# Tuning a minibinder against a YdhG-like protein

The surface this binder covers is a mostly helical patch on a YdhG-like domain-containing protein from Paraglaciecola, with hydrophobic side chains bordered by polar and charged ones. The 66-residue binder lays two helices across it. All structures and binding effects here are computed, so treat them as plausible estimates rather than measurements.

Target: MDIQNSEIRQVFDNCQPKTKQALLTIRQWIFEIAKSTEQIGQIAECLKWGEPSYVTASPKSGTTLRLSQLKSNPEEFGLFVHCQTSLIEEFRQVYADFQYDKNRGVIFDSSKPLQTDAIKQFIFLALTYHCRKTE

Starting binder: QSAAELRERIREIRRSMRRVRRLVRRLRRRGRAGRGRLLRRMERYFMAQLEFELARLEALLAAASQ

Backbone model:
């Protein structure tokens, strides 16, 4: 999926090369998972606080998912959700050894192989957060 | 790919399969979705990929140990 918004493209372009590659791969997985799952609404890509953000609509199936290179270490990146969701709490109980940012995010190292299965599971949980609760 | 490397990849795949099942089980206990057609879809989605790769790796390991 091409990035049509030049401001969003520039946010990715400003990341360190390995972090950019990781975040674009994760972005591709966000769109692939939404396409393959009929319960997930359309993905709207926008900037929230300068960070690429993925919002579901028609239906609003999930919570907003944000991607960000960490300011403190550009070889680190995170996947972030609203801190009032239970998503981090639930995910941490299965993936206890990952690095977490309180109840709002999970942090990974772009210099290491992507945690593909875990990240895809996190994406699925975020994009289905509301419809999982009502099904 | 050495037999040792194949065995380690197989262990990683089996660990991932256990994590998918644990995640689904914990989400069911949250209660509201009780039934979870969506949770079954999630499980199928992730398990199918892992089961396919496991079968491939086991065949490679069997061939490497000949």
């Amino acid at each position: 999926m091409d990035i049509q918004n030049s401001e969003i493209r520039q946010v990715f372009d400003n990341c360190q090369p390995k972090t950019k590659q990781a975040l674009l791969t994760i972005r591709q997985w966000i769109f692939e998972i939404a396409k393959s799952t009929e319960q997930i609404g359309q993905i709207a890509e926008c900037l929230k606080w300068g960070e690429p953000s993925y919002v579901t609509a028609s239906p609003k199936s999930g919570t907003t998912l944000r991607l960000s290179q960490l300011k403190s270490n550009p070889e680190e990146f995170g996947l972030f959700v609203h801190c009032q969701t239970s998503l981090i709490e639930e995910f941490r109980q299965v993936y206890a050894d990952f690095q977490y940012d309180k109840n709002r995010g999970v942090i990974f190292d772009s210099s290491k192989p992507l945690q593909t299965d875990a990240i895809k599971q996190f994406i699925f949980l975020a994009l289905t957060y509301h419809c999982r609760k009502t099904e | 790919q050495s037999a040792a490397e194949l065995r380690e990849r197989i262990r990683e795949i089996r660990r991932s399969m256990r994590r998918v099942r644990r995640l689904v089980r914990r989400l069911r206990r949250r209660g509201r979705a009780g039934r979870g057609r969506l949770l079954r879809r999630m499980e199928r989605y992730f398990m199918a990929q892992l089961e396919f790769e496991l079968a491939r790796l086991e065949a490679l390991l069997a061939a490497a140990s000949q």

Mutations are always in the binder, and each variant is compared with its parent, the best design so far.

## 1. S16G, L38F, R41H, F46W

With these four mutations, the binder is predicted to engage the target far less readily. In the parent, S16 hydrogen-bonds to target D117, R41 pairs with target E38, and L38 and F46 both rest on target F124. The variant has no reliable placement, so no single mutation can be blamed. The parent stays.

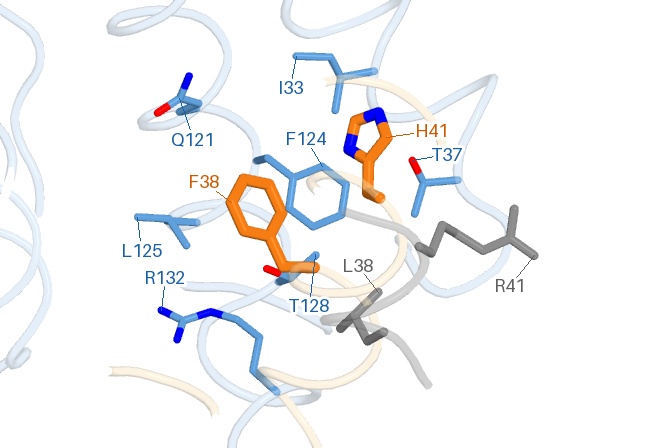
L38F and R41H overlaid on the parent's pose, with old side chains gray, new ones orange and target residues, including F124 and T128, blue. In every panel, a dashed line is a polar contact in that particular model; the text follows the consensus of the predictions, so the two can differ.

## 2. R30K

The R30K mutant is expected to bind about as well as the parent and is not kept. Arginine forms a salt bridge with target E90, whereas lysine only grazes target E89 and E90, suggesting that this bridge adds little.

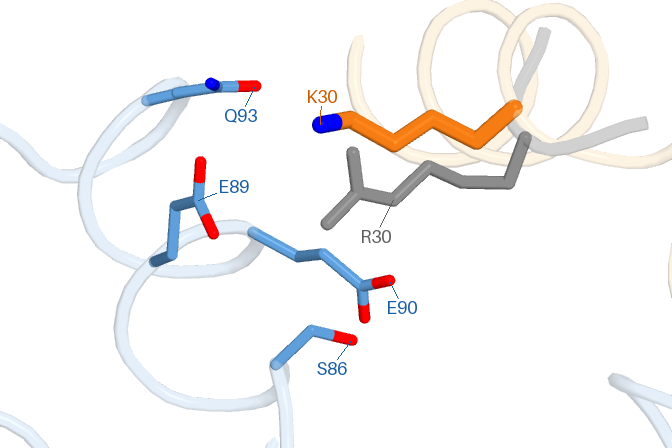
R30K with target E89, E90 and Q93.

## 3. M42W

The M42W variant's predicted affinity is far lower than the parent's. Methionine lies against target F124 and L125, while tryptophan leaves the binder without a dependable pose. The indole is probably too bulky for the space, and methionine stays.

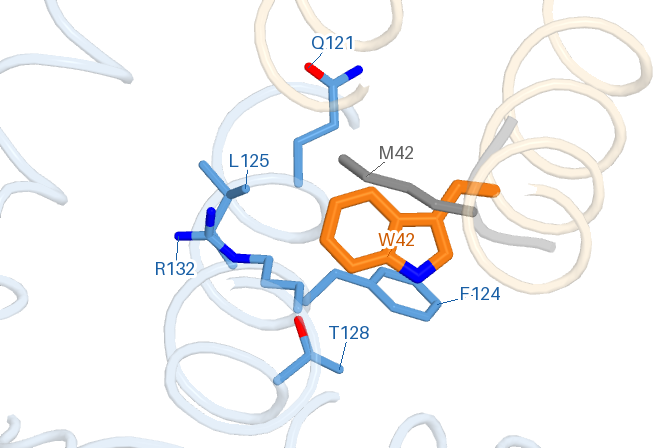
M42W with target Q121, F124 and L125.

## 4. M42Q

Given M42Q, the binder is predicted to bind much as before. Glutamine keeps the contact with target F124 but loses target L125, which binder L27 picks up. A flexible side chain of methionine's size seems tolerable here even when polar. The parent is unchanged.

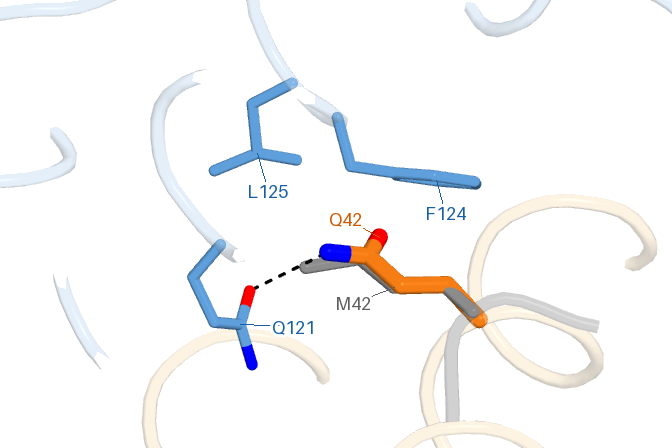
M42Q with target Q121, F124 and L125.

## 5. R41V

The R41V mutant is expected to bind far more avidly than the parent. The salt bridge to target E38 disappears, and valine only brushes target T37, Q39 and F124, which hardly explains the gain. Binder L23 now reaches target Q121 and binder L27 reaches target L125, so the helices may seat better without the long, charged arginine. R41V is carried forward.

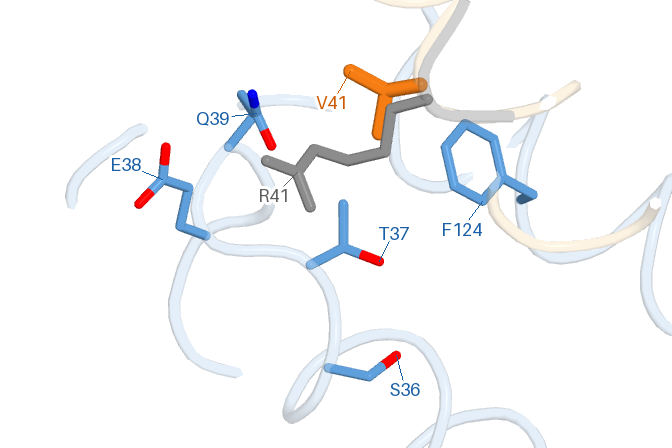
R41V with target T37, E38, Q39 and F124.

## 6. M42V

Computed affinity for the M42V variant falls far below the parent's. Methionine spans target Q121, F124 and L125, but with valine the pose shifts and this position merely skims target V94. A short, beta-branched side chain probably cannot reach the same patch. The mutation is dropped.

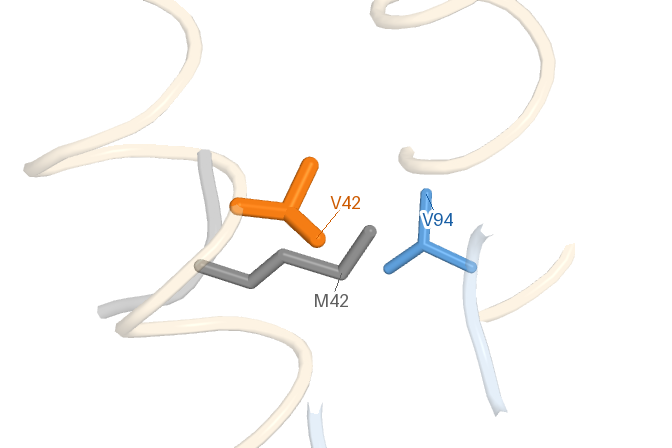
M42V with target V94, the parent overlaid on the new pose.

## 7. R35F

Carrying R35F, the binder is predicted to bind much less readily. This loop position goes from slight contact with target E135 to packing against target C131 and R132. Meanwhile, binder L27, L38 and M42 lose target E90, R132 and Q121, respectively. The ring may gain its foothold at the helices' expense, and it is not kept.

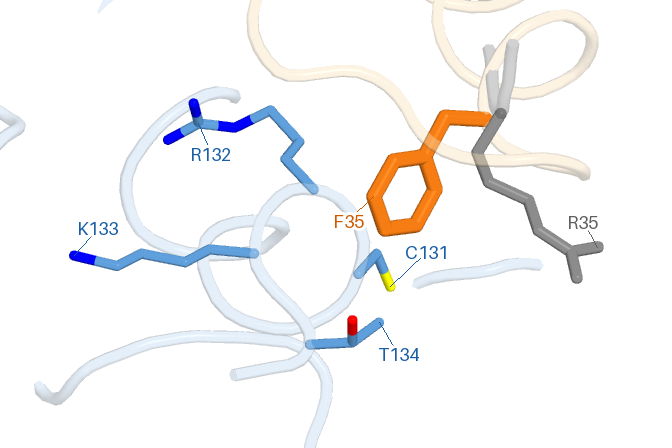
R35F with target C131 and R132, the parent overlaid on the new pose.

## 8. R19Y, L27H, R30Y, F46E

This quadruple mutant is expected to bind far less avidly and is discarded. In the parent, R19 touches target Y95, L27 and R30 meet target E90, and F46 covers target K120, Q121 and F124. No trustworthy pose emerges for the variant. Burying a carboxylate against target F124 could be costly, but that effect is not isolated.

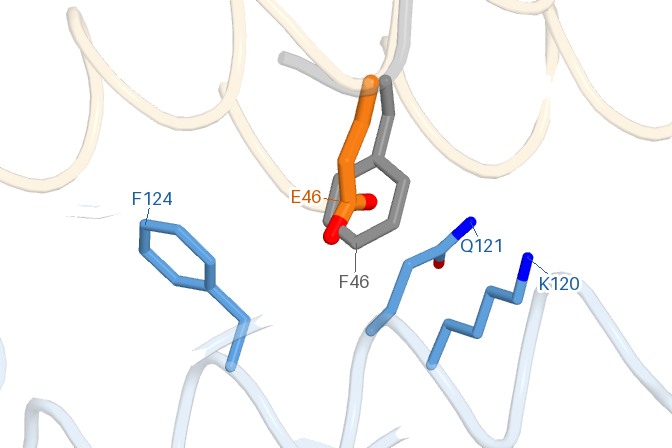
F46E overlaid on the parent's pose, with target K120, Q121 and F124.

## 9. M42F

The M42F variant's modelled affinity is higher than the parent's. Phenylalanine meets target Q121, F124 and L125 just as methionine does, while binder R19, L23 and Y45 add contacts with target V94, F91 and F124, respectively. The ring plausibly fills the space better than methionine or glutamine, with more reach than valine and less bulk than tryptophan. M42F joins R41V in the parent.

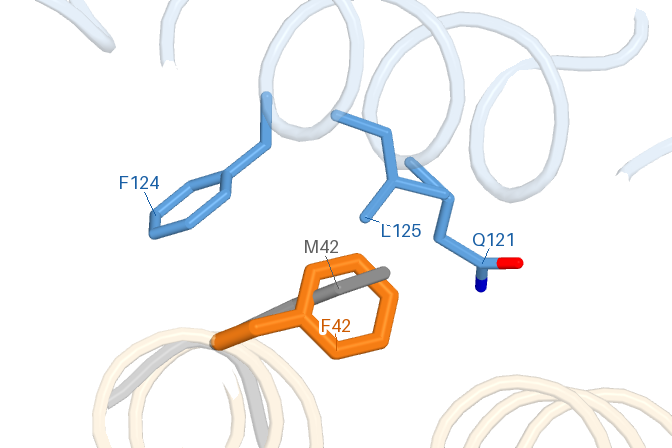
M42F with target Q121, F124 and L125.

## 10. G36S, L39I, V41A, F46L

With this set, the binder is predicted to bind far less readily. The parent's G36 and L39 hardly reach the target, but its V41 and F46 both lean on target F124. The variant cannot be placed reliably. Thinner packing around target F124 is one possible cause, and losing a flexible loop glycine is another. The parent stays.

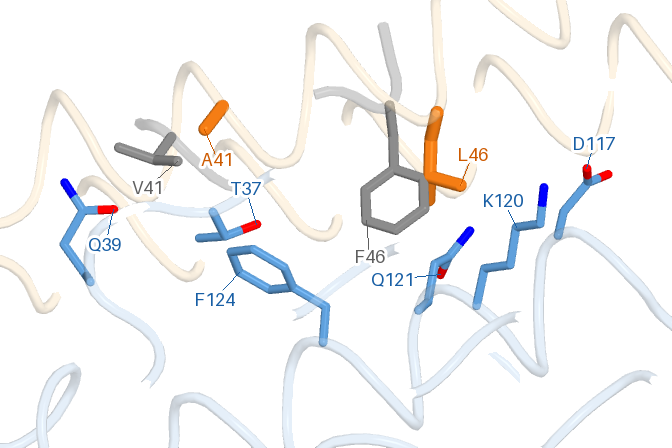
F46L and V41A with target T37, Q39, K120 and F124.

## 11. L38T

The L38T mutant is expected to match the parent in binding and is not adopted. Threonine gives up packing with target Q39, C131 and E135 but keeps target T128 and R132. It also adds a side-chain hydrogen bond to target E135 alongside the existing backbone one, which may offset the loss.

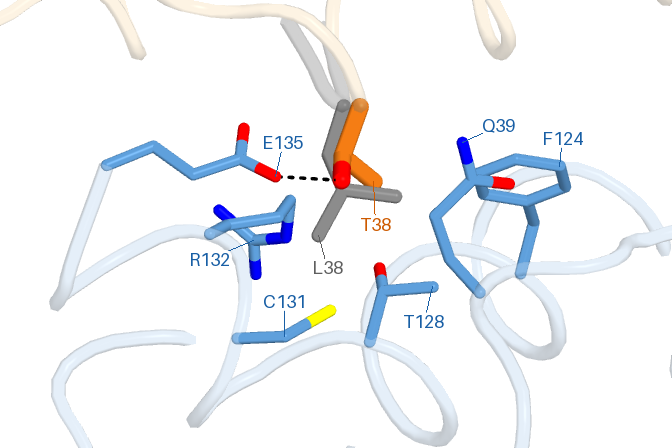
L38T with target T128, R132 and E135.

## 12. E12Q, R26L, L38T, F46M

Predicted affinity rises for this variant, which becomes the parent. Binder position 12 has no stable contact before or after. L26 keeps arginine's contact with target Q93 and adds target E90, T38 again hydrogen-bonds to target E135, and M46 covers the same residues as phenylalanine.

Elsewhere, binder V20 meets target Q121, binder L50 meets target D117, and binder Q49 hydrogen-bonds to target K120. The broader interface may explain the gain. L38T alone is neutral, and no individual mutation can take the credit.

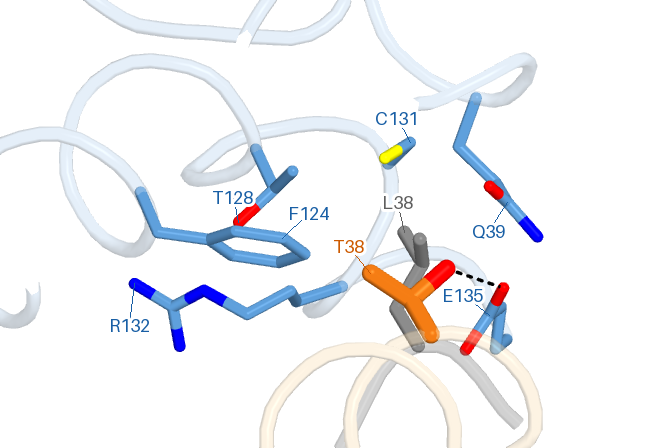
L38T in the combined variant, with target T128, R132 and E135.

## 13. S16A

After S16A, the binder is predicted to bind about as before. Alanine still touches target D117 but cannot make serine's hydrogen bond to it, and the bond from binder Q49 to target K120 also goes. Neither appears essential. The parent keeps serine.

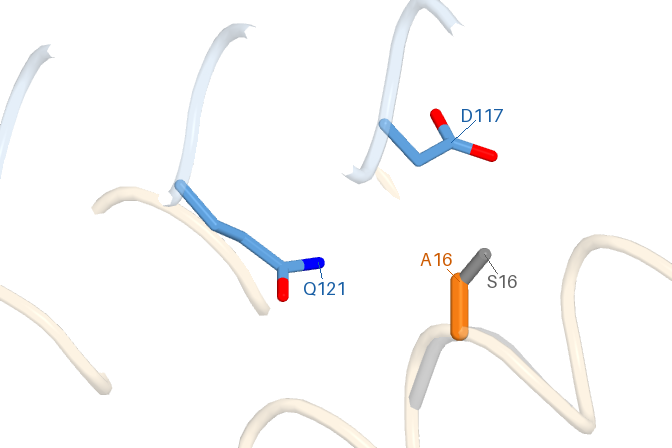
S16A with target D117 and Q121.

## 14. L39H, F42G, Y45V, M46N

This mutant is expected to bind far less avidly and is dropped. The parent's L39 only grazes target R132, but its F42, Y45 and M46 surround target F124, with Y45 also touching target I33. The variant has no convincing pose. Stripping this hydrophobic cluster is a likely cause, though glycine may also weaken the helix.

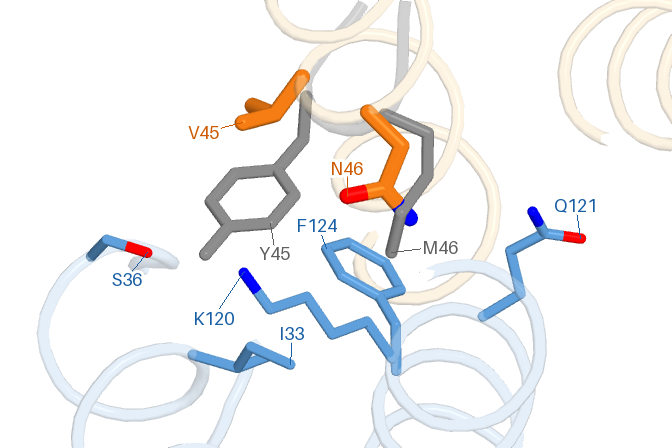
Y45V and M46N overlaid on the parent's pose, with target I33, K120 and F124.

## 15. R22M, L26A, L39V, F42I

This variant's computed affinity is far lower, so the parent stays. Binder M22 keeps target V94 but loses arginine's hydrogen bond to the backbone of target Q93. Binder A26 loses target E90 and scarcely reaches Q93, while binder V39 makes no lasting contact. Binder I42 retains target F124 but loses Q121 and L125. That echoes the beta-branched M42V, although the other mutations may contribute.

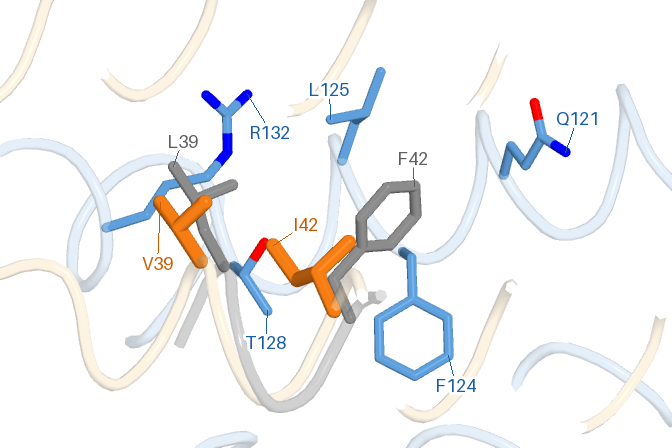
F42I and L39V with target Q121, F124, L125 and R132.

## 16. I13V

With I13V, the binder is predicted to bind about as readily as the parent. Isoleucine only skims target D117 and valine makes no steady contact, so there is probably little to lose. It is not carried forward.

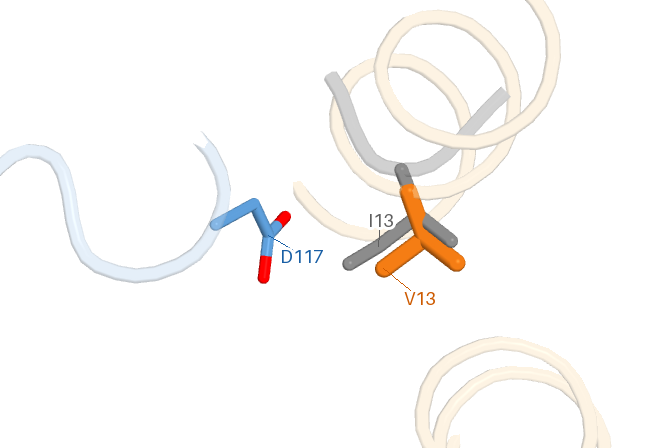
I13V with target D117.

## 17. V20R

The V20R mutant is expected to bind much as the parent does and is not kept. Arginine preserves valine's packing with target Q121, and the position gains hydrogen bonds to that residue and to the backbone of target D117. However, binder T38 loses target T128 and R132, and binder F42 loses target Q121, so the changes may cancel.

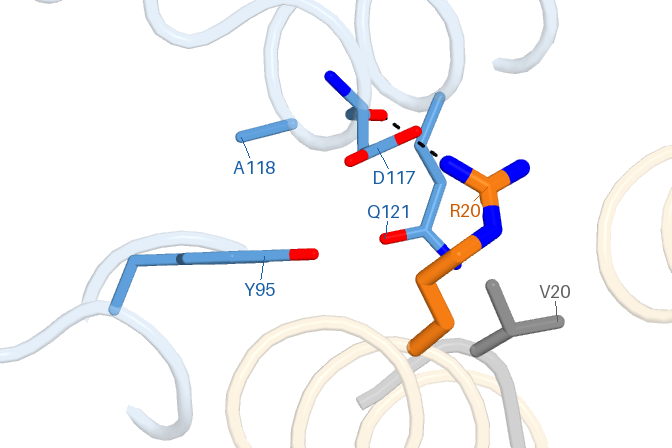
V20R with target Y95, D117 and Q121.

## What this target wants from a binder

The best design is variant 12, which carries E12Q, R26L, L38T, R41V, M42F and F46M and is predicted to bind far better than the start.

Final binder: QSAAELRERIRQIRRSMRRVRRLVRLLRRRGRAGRGRTLRVFERYMMAQLEFELARLEALLAAASQ

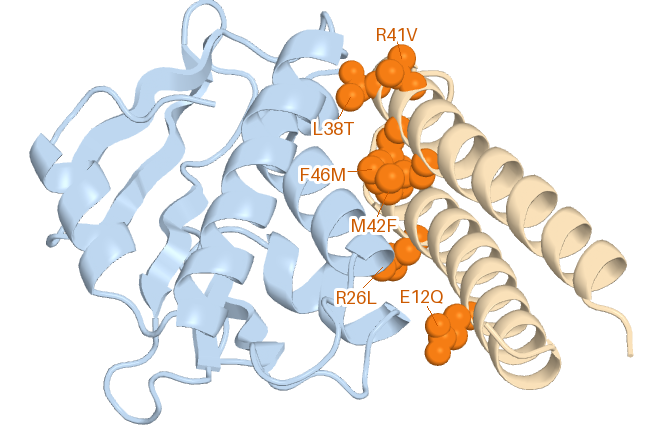
The final complex, with the target pale blue, the binder pale orange and side chains that differ from the start as orange spheres.

The predictions favor hydrophobic coverage of target Q121, F124 and L125 by the binder's second helix. Phenylalanine is the best residue tried at binder position 42, supported by Y45 and a sizeable nonpolar residue at 46, methionine or phenylalanine. At 41, valine is strongly preferred to arginine despite the lost salt bridge, and 38 accepts leucine or threonine.

On the binder's first helix, the favored design uses leucines at 23, 26 and 27 to cover target E90, F91, Q93, V94 and L125. Polar contacts from binder positions 16, 20 and 30 seem to matter less.

The predictions argue against tryptophan or valine at binder position 42 and phenylalanine at loop position 35. They also disfavor stripping side-chain bulk from around target F124, though that evidence comes largely from combined mutations.